# Side-chain replacements in a minibinder designed against chorismate mutase

Target, chorismate mutase from Eubacteriaceae: MSELDLSEIREEIDRIDRQMIALFQKRLDCVCDVARYKHANGLPIFDETREKAVIAKRQAQVEPEIKAAVGQFMQAVMDTCKLVEADVIDQLEKFH

Starting design, a 79-residue minibinder: SNERIREIIERIRALLEEAAREVSPDDPRFQVLNQMFDSLEREFAENIDSDDPLIKAIILSKAEFILENVLIFERRIKQ

Predicted complex (target, then binder):
Amino acid sequence: MSELDLSEIREEIDRIDRQMIALFQKRLDCVCDVARYKHANGLPIFDETREKAVIAKRQAQVEPEIKAAVGQFMQAVMDTCKLVEADVIDQLEKFH
Amino acid sequence: SNERIREIIERIRALLEEAAREVSPDDPRFQVLNQMFDSLEREFAENIDSDDPLIKAIILSKAEFILENVLIFERRIKQ
């Protein structure tokens, strides 16, 4: 007899995912504003020093066993958001 | 495996080189994709001798993600 219930675990993951998506949407709202700011001020999308600092900061919050996973997660989030920034800037330039 | 990752890297490189002939070097999506590719290349080189299959799987996943977005970009610039 298993001590784990896959259905219950999946329900908990679903609840967590809903919270993560709500926060990611808030992050994307900020990213769009960042893109508008960068475009208006002639700033590049990339800031490698800033990205490394953000990853290190998030990794400092967690136990050593999951630091690599957190680093990978934050990199994927930032890469996705940079592509959104590029799309926002492209839209702004398309309409002058 | 290194062979699969290297194959995808060469596909990305070829596509980005072709795109460089079609778009401004200041194109914001082109700049993002090139930066992501440069980071992938550095990570692959740093781990080329690693025996850890999880590290190789992570690098392969990043390579596949970048390739997908480069292919989307190629379709956009041909419109």

The site was mostly helical. The target's nonpolar Ile45, Phe46, Leu83, Ala86 and Ile89 lay among its acidic Glu48, Asp79, Asp87 and Asp90, along with Gln72, Gln75 and Lys82. The binder faced this surface with helices 2 and 3.

All structures and binding outcomes were computed, not measured, and the rankings reflect a model's assessment of the interface. Each mutant carried replacements in the binder and was compared with the baseline, the best design up to that point.

## 1. D27M, R29Y and K62R

In the starting binder, loop residue Asp27 sat near the like charge of target Asp90. Arg29, in helix 2, touched target Leu83 and formed a salt bridge with Asp87, while Lys62, in helix 3, had no stable partner. The mutant came out ahead in the prediction and became the baseline.

Met27 now rested against target Asp90, and Tyr29 covered target Leu83, Ala86 and Asp87. Arg62 met target Gln75 and paired with Asp79, although it also approached the positive Lys82. Less acidic repulsion, broader packing and the new salt bridge may each have contributed.

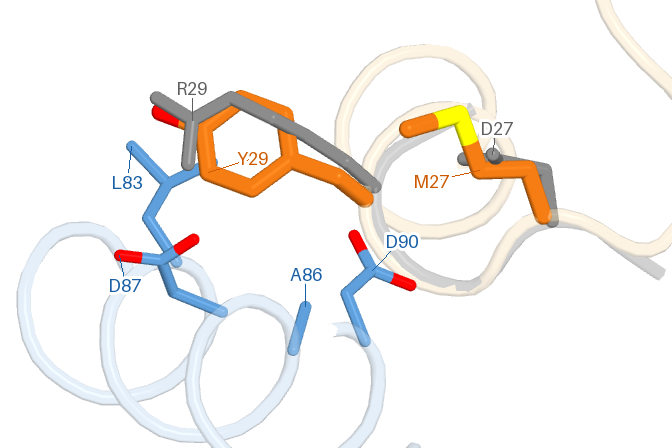
R29Y and D27M near target Leu83, Ala86, Asp87 and Asp90, with old side chains gray, new ones orange and target residues blue. In every panel, a dashed line is a polar contact in that particular model; only those that persist from model to model count as bonds in the text.

## 2. Y29M and L33E

Both Tyr29 and Leu33 of binder helix 2 lay against target Leu83, with the tyrosine also reaching Ala86 and Asp87. This mutant scored below the baseline. Met29 kept the same partners, whereas Glu33 only grazed target Leu83, so placing a charge beside that leucine was the likelier cause.

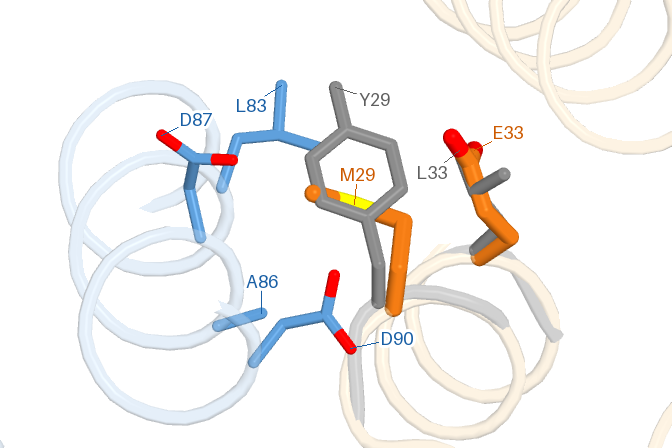
Y29M and L33E with target Leu83, Ala86, Asp87 and Asp90.

## 3. M36Y

Met36, in binder helix 2, contacted target Asp79 and Leu83. With tyrosine there, the design ranked worse. The new residue kept both contacts, added target Lys82 and hydrogen-bonded to the Asp79 backbone. However, binder Val32 exchanged target Ile45 and Ala86 for Phe46, suggesting that the bulky ring disturbed the neighboring packing.

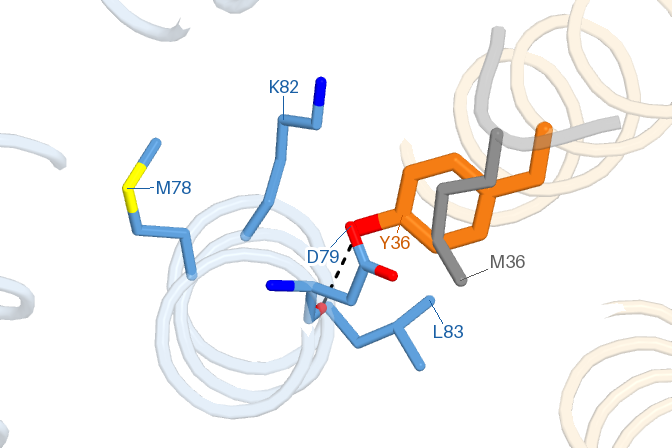
M36Y with target Met78, Asp79, Lys82 and Leu83.

## 4. L33F, M36R and R42H

Along binder helix 2, Leu33 touched target Leu83, Met36 touched target Asp79 and Leu83, and Arg42 paired with target Glu48 near Lys52. The mutant fell far behind in the prediction, and could not be placed reliably on the target. Crowding, a charge beside Leu83 and loss of the salt bridge were all possible causes.

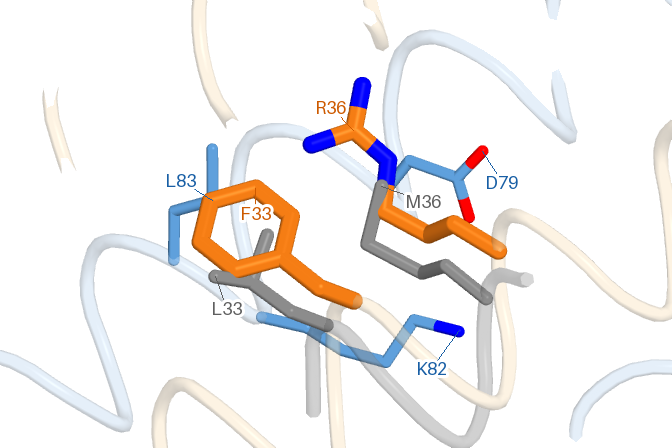
M36R and L33F with target Asp79, Lys82 and Leu83.

## 5. M27L, V32K and R62L

Binder Met27 leaned on target Asp90, and Val32, in helix 2, nestled among target Ile45, Lys82, Leu83 and Ala86. Binder Arg62 engaged target Gln75 and Asp79. The combination scored far below the baseline, with an uncertain binding mode. Lysine probably suited the valine's largely nonpolar surroundings poorly, and leucine could not replace the arginine's salt bridge.

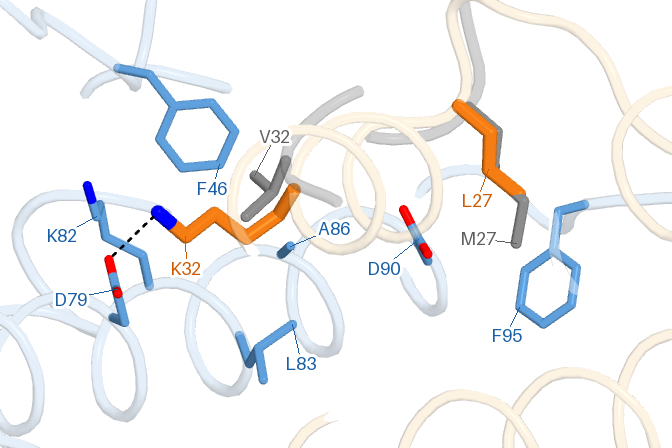
V32K and M27L with target Phe46, Lys82, Leu83, Ala86 and Asp90.

## 6. V32E, L33V and R42N

These replacements altered binder Val32 and Leu33, which shared target Leu83, and binder Arg42, the partner of target Glu48. Together they were expected to hurt binding. No dependable complex emerged to explain the result, although burying a glutamate is generally costly.

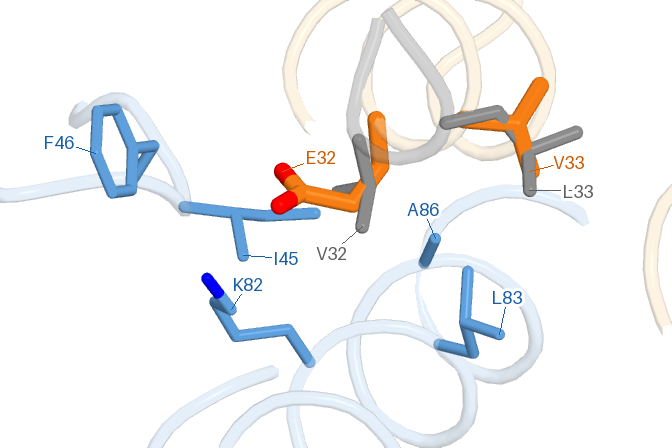
V32E and L33V with target Ile45, Phe46, Lys82, Leu83 and Ala86.

## 7. R62Y

Binder Arg62 lay along target Gln75 and formed a salt bridge with Asp79. The tyrosine mutant ranked worse. It retained the Gln75 contact and hydrogen-bonded to Asp79, while binder Val32 lost target Ala86. A neutral hydroxyl was apparently a poorer partner for the carboxylate than arginine's charged guanidinium group.

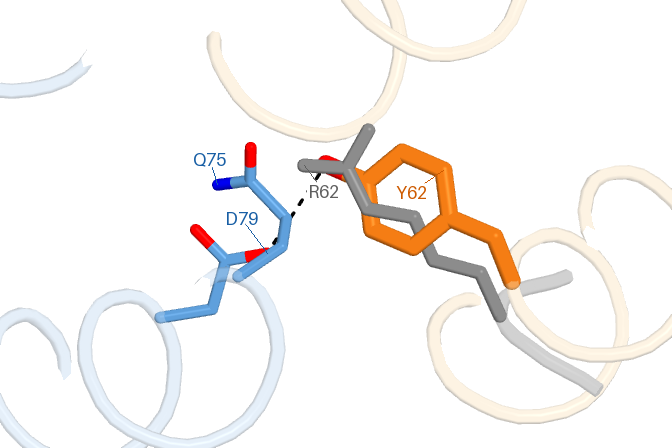
R62Y with target Gln75 and Asp79.

## 8. R62L, F65Y and R76V

On binder helix 3, Arg62 and Arg76 paired with target Asp79 and Asp87, respectively. Between them, Phe65 contacted target Asp79 and Leu83. The prediction put this mutant far behind, without settling on a docked position. Removing both arginines opposite an acidic helix was a plausible cause, though the added hydroxyl may also have mattered.

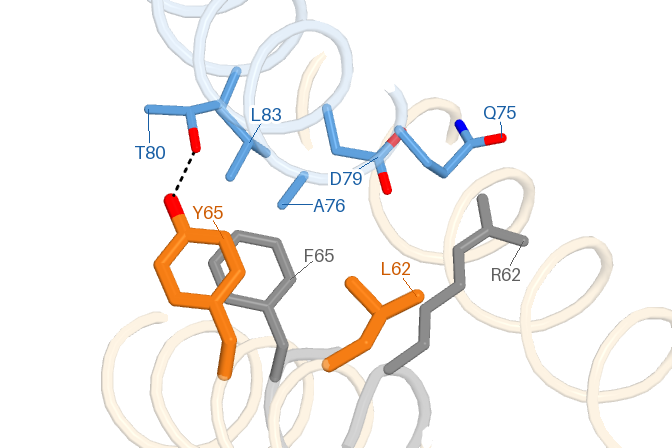
F65Y and R62L with target Gln75, Asp79, Thr80 and Leu83.

## 9. V32W, M36N and R62H

Binder Val32 and Met36 both touched target Leu83, and binder Arg62 held target Asp79. The mutant ranked far worse, and its placement was too doubtful for contacts to be assigned. Excess bulk at position 32, polarity at 36 and a shorter, mostly neutral residue at 62 could each have been responsible.

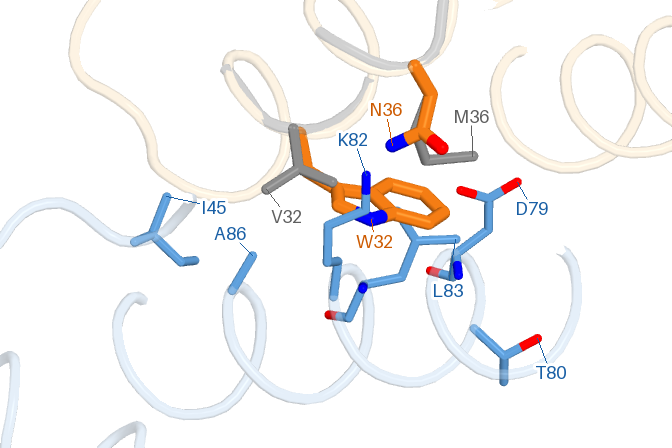
V32W and M36N laid onto the earlier design's pose, with target Ile45, Asp79, Lys82, Leu83 and Ala86.

## 10. V32Y and L33V

Binder Val32 sat among target Ile45, Lys82, Leu83 and Ala86, and its neighbor Leu33 also met target Leu83. This pair scored far below the baseline and gave no trustworthy complex. No charged residue had changed, which suggested that poor steric fit in this part of helix 2 was enough to upset the interface.

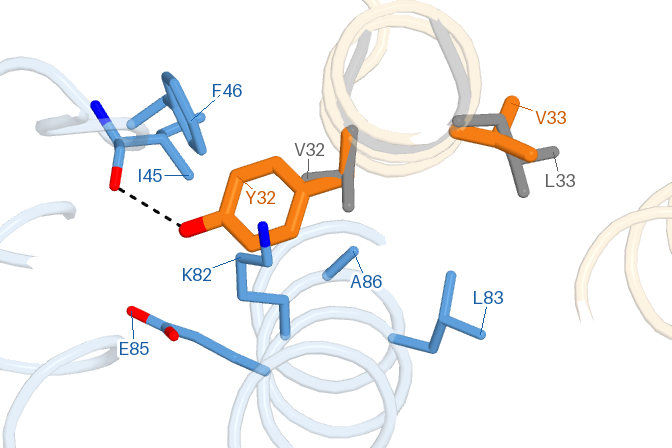
V32Y and L33V with target Ile45, Phe46, Lys82, Leu83 and Ala86.

## 11. P28A

Pro28, at the start of binder helix 2, touched target Ile45, Ala86, Ile89 and Asp90. Alanine was expected to help binding, and this mutant became the baseline.

Ala28 gave up target Ile45 but kept Ala86 and Ile89, and its backbone formed a hydrogen bond with Asp90. Proline lacks an amide hydrogen, so the gain probably came from supplying a donor in the first turn of the helix, where a carboxylate fits well.

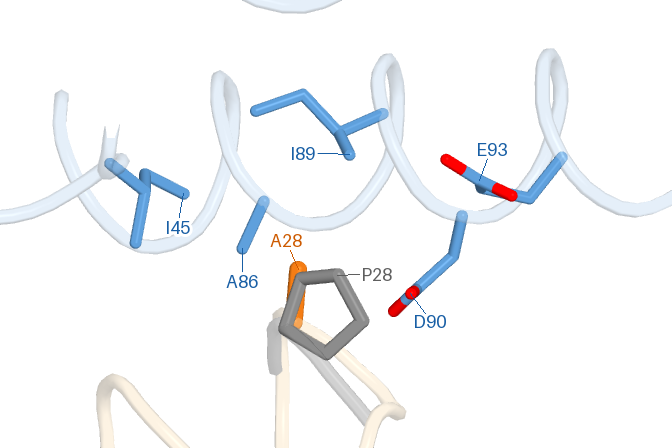
P28A with target Ile45, Ala86, Ile89 and Asp90.

## 12. M27R, Y29V and V32M

Binder Met27 only brushed target Asp90. Tyr29 covered target Leu83, Ala86 and Asp87, with its backbone bonded to Asp90, and Val32 contacted target Ile45, Lys82, Leu83 and Ala86. The mutant ranked about level with the baseline and was not carried forward.

Arg27 reached target Phe95 and the His96 backbone, Val29 kept all of the tyrosine's partners except Leu83, and Met32 lay against target Ile45, Phe46 and Lys82. Gains and losses may have cancelled, with the flexible, nonpolar methionine adapting to the available space.

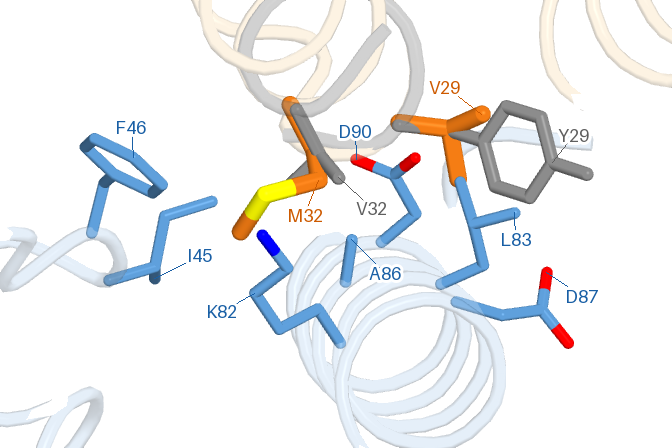
V32M and Y29V with target Ile45, Phe46, Lys82, Ala86, Asp87 and Asp90.

## 13. R62E

This replacement reversed the charge of binder Arg62, the partner of target Gln75 and Asp79. It came out behind in the prediction. Glu62 made no lasting contact, and binder Val32 lost target Lys82. Repulsion from Asp79 had probably taken the place of attraction.

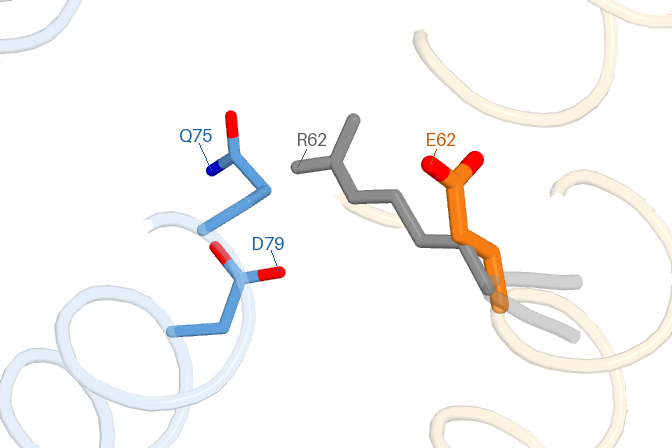
R62E with target Gln75 and Asp79.

## 14. M36L and I58A

Binder Met36 rested on target Asp79 and Leu83, while Ile58, in helix 3, touched target Gln72. The mutant scored above the baseline and replaced it.

Leu36 kept both partners and added target Phe46, Ala58 still met target Gln72, and binder Phe65 regained contact with target Leu83. A snugger fit of the branched leucine was a reasonable explanation, but neither replacement was tested alone.

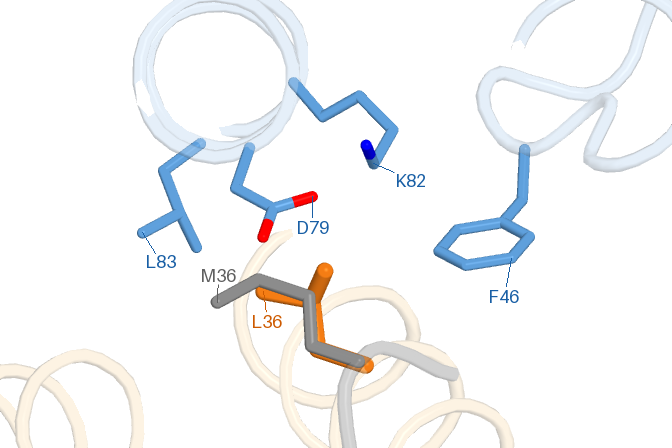
M36L with target Phe46, Asp79, Lys82 and Leu83.

## 15. D26V and R62N

Asp26, in the binder loop, made marginal contact with target Phe95, and binder Arg62 engaged target Gln75 and Asp79. The design ranked worse with these replacements. Val26 found no consistent partner, Asn62 scarcely reached target Asp79, and binder Leu36 lost target Phe46. The missing salt bridge was the likeliest cause, in line with the single replacements at position 62.

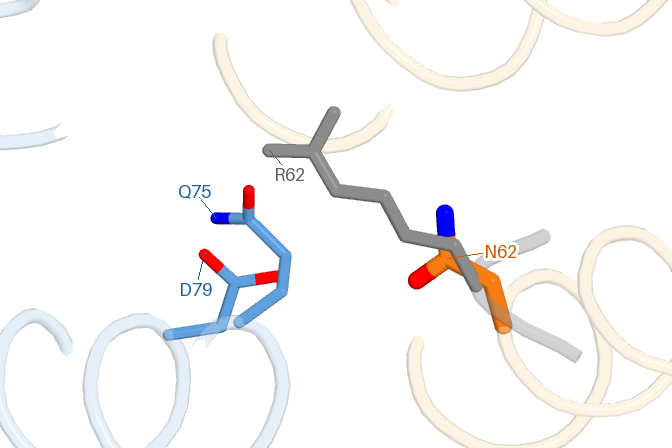
R62N with target Gln75 and Asp79.

## 16. V32W, L33S and F65Y

Binder Val32, Leu33 and Phe65 converged on target Leu83, with the phenylalanine also touching Asp79 and Thr80. Their replacement was expected to hurt binding greatly.

Trp32 contacted target Phe46, Asp79, Lys82 and Leu83 and bonded to the Asp79 backbone, but left Ile45 and Ala86. Ser33 disengaged, Tyr65 made only a hydrogen bond to target Thr80, and binder Leu36 lost target Phe46 and Leu83. The new hydrogen bonds apparently could not offset the lost nonpolar packing.

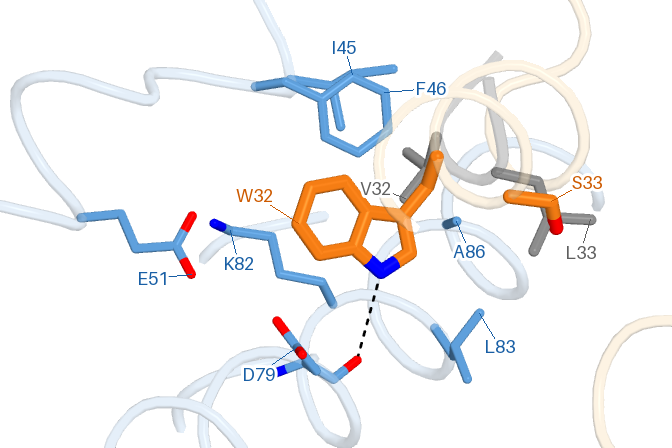
V32W and L33S with target Ile45, Phe46, Asp79, Lys82, Leu83 and Ala86.

## 17. Y29T and I72A

Binder Tyr29 spanned target Leu83, Ala86 and Asp87 and bonded to Asp90 through its backbone. Ile72, in binder helix 3, had no regular target contact. The prediction was essentially unchanged, and the baseline stayed. Thr29 lost the ring's packing but kept the backbone bond and added a side-chain hydrogen bond to target Asp90, perhaps an even trade.

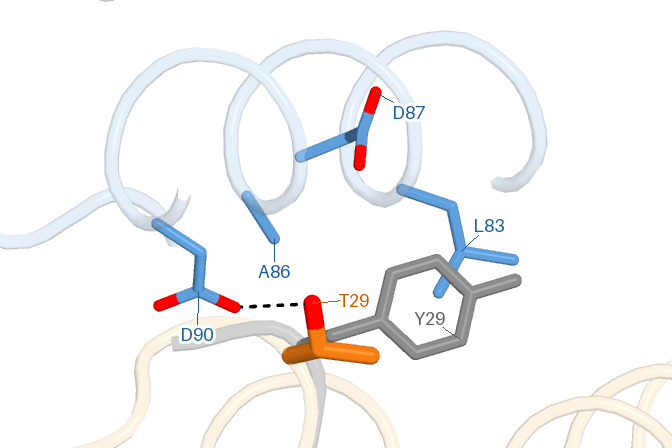
Y29T with target Leu83, Ala86, Asp87 and Asp90.

## 18. D26K and A57R

Binder Asp26 skimmed target Phe95, while Ala57, in helix 3, had no stable partner on the target. The mutant scored about the same as the baseline and was not kept. Lys26 likewise only skimmed Phe95 and Arg57 remained unengaged, suggesting that extra positive charge did little without an acidic partner in reach.

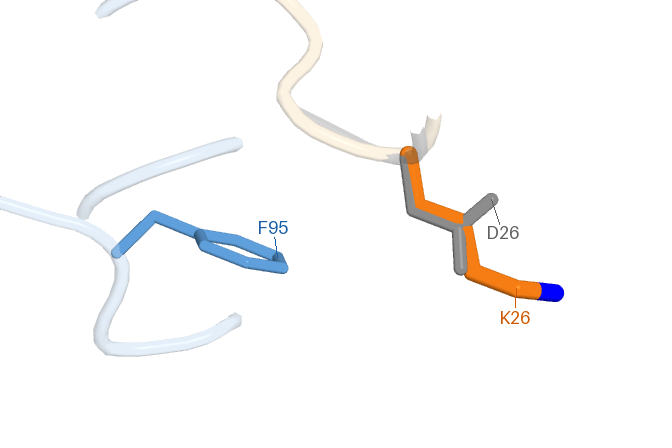
D26K with target Phe95.

## Final design

The best design was mutant 14, which carried D27M, P28A, R29Y, M36L, I58A and K62R. It ranked far better than the starting design, and its interface was predicted with confidence.

Final sequence: SNERIREIIERIRALLEEAAREVSPDMAYFQVLNQLFDSLEREFAENIDSDDPLIKAAILSRAEFILENVLIFERRIKQ

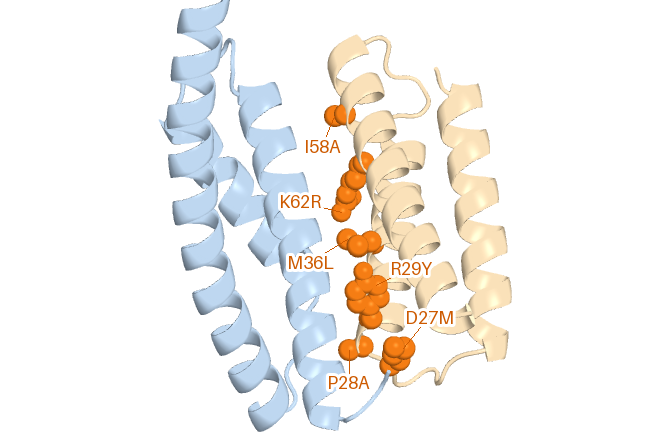
The final complex, with the target pale blue, the binder pale orange and side chains that differ from the start as orange spheres.

## What the target wants from a binder

The predictions favored a nonpolar core around target Leu83, built from binder Val32, Leu33, Leu36 and Phe65. Moderate aliphatic side chains suited positions 32 and 36, and methionine at 32 was tolerated in one combination. Tyrosine at 36 ranked worse on its own. Every mutant with a charged or aromatic residue at 32, or a replacement of Leu33 or Phe65, also fell behind, although each carried other changes.

Around this core, the favored design paired binder Arg42, Arg62 and Arg76 with target Glu48, Asp79 and Asp87, respectively. The evidence was clearest at position 62, where arginine outranked tyrosine and glutamate and made a salt bridge that the original lysine had not. The other two arginines were replaced only in combinations.

At the start of binder helix 2, the predictions preferred alanine to proline at 28, probably because it offered a backbone amide to target Asp90. Binder positions 26, 27 and 29 accepted more varied side chains. Overall, the predictions favored compact nonpolar packing bordered by well-placed arginines, and disfavored crowding that core, putting charge into it or removing the partner of target Asp79.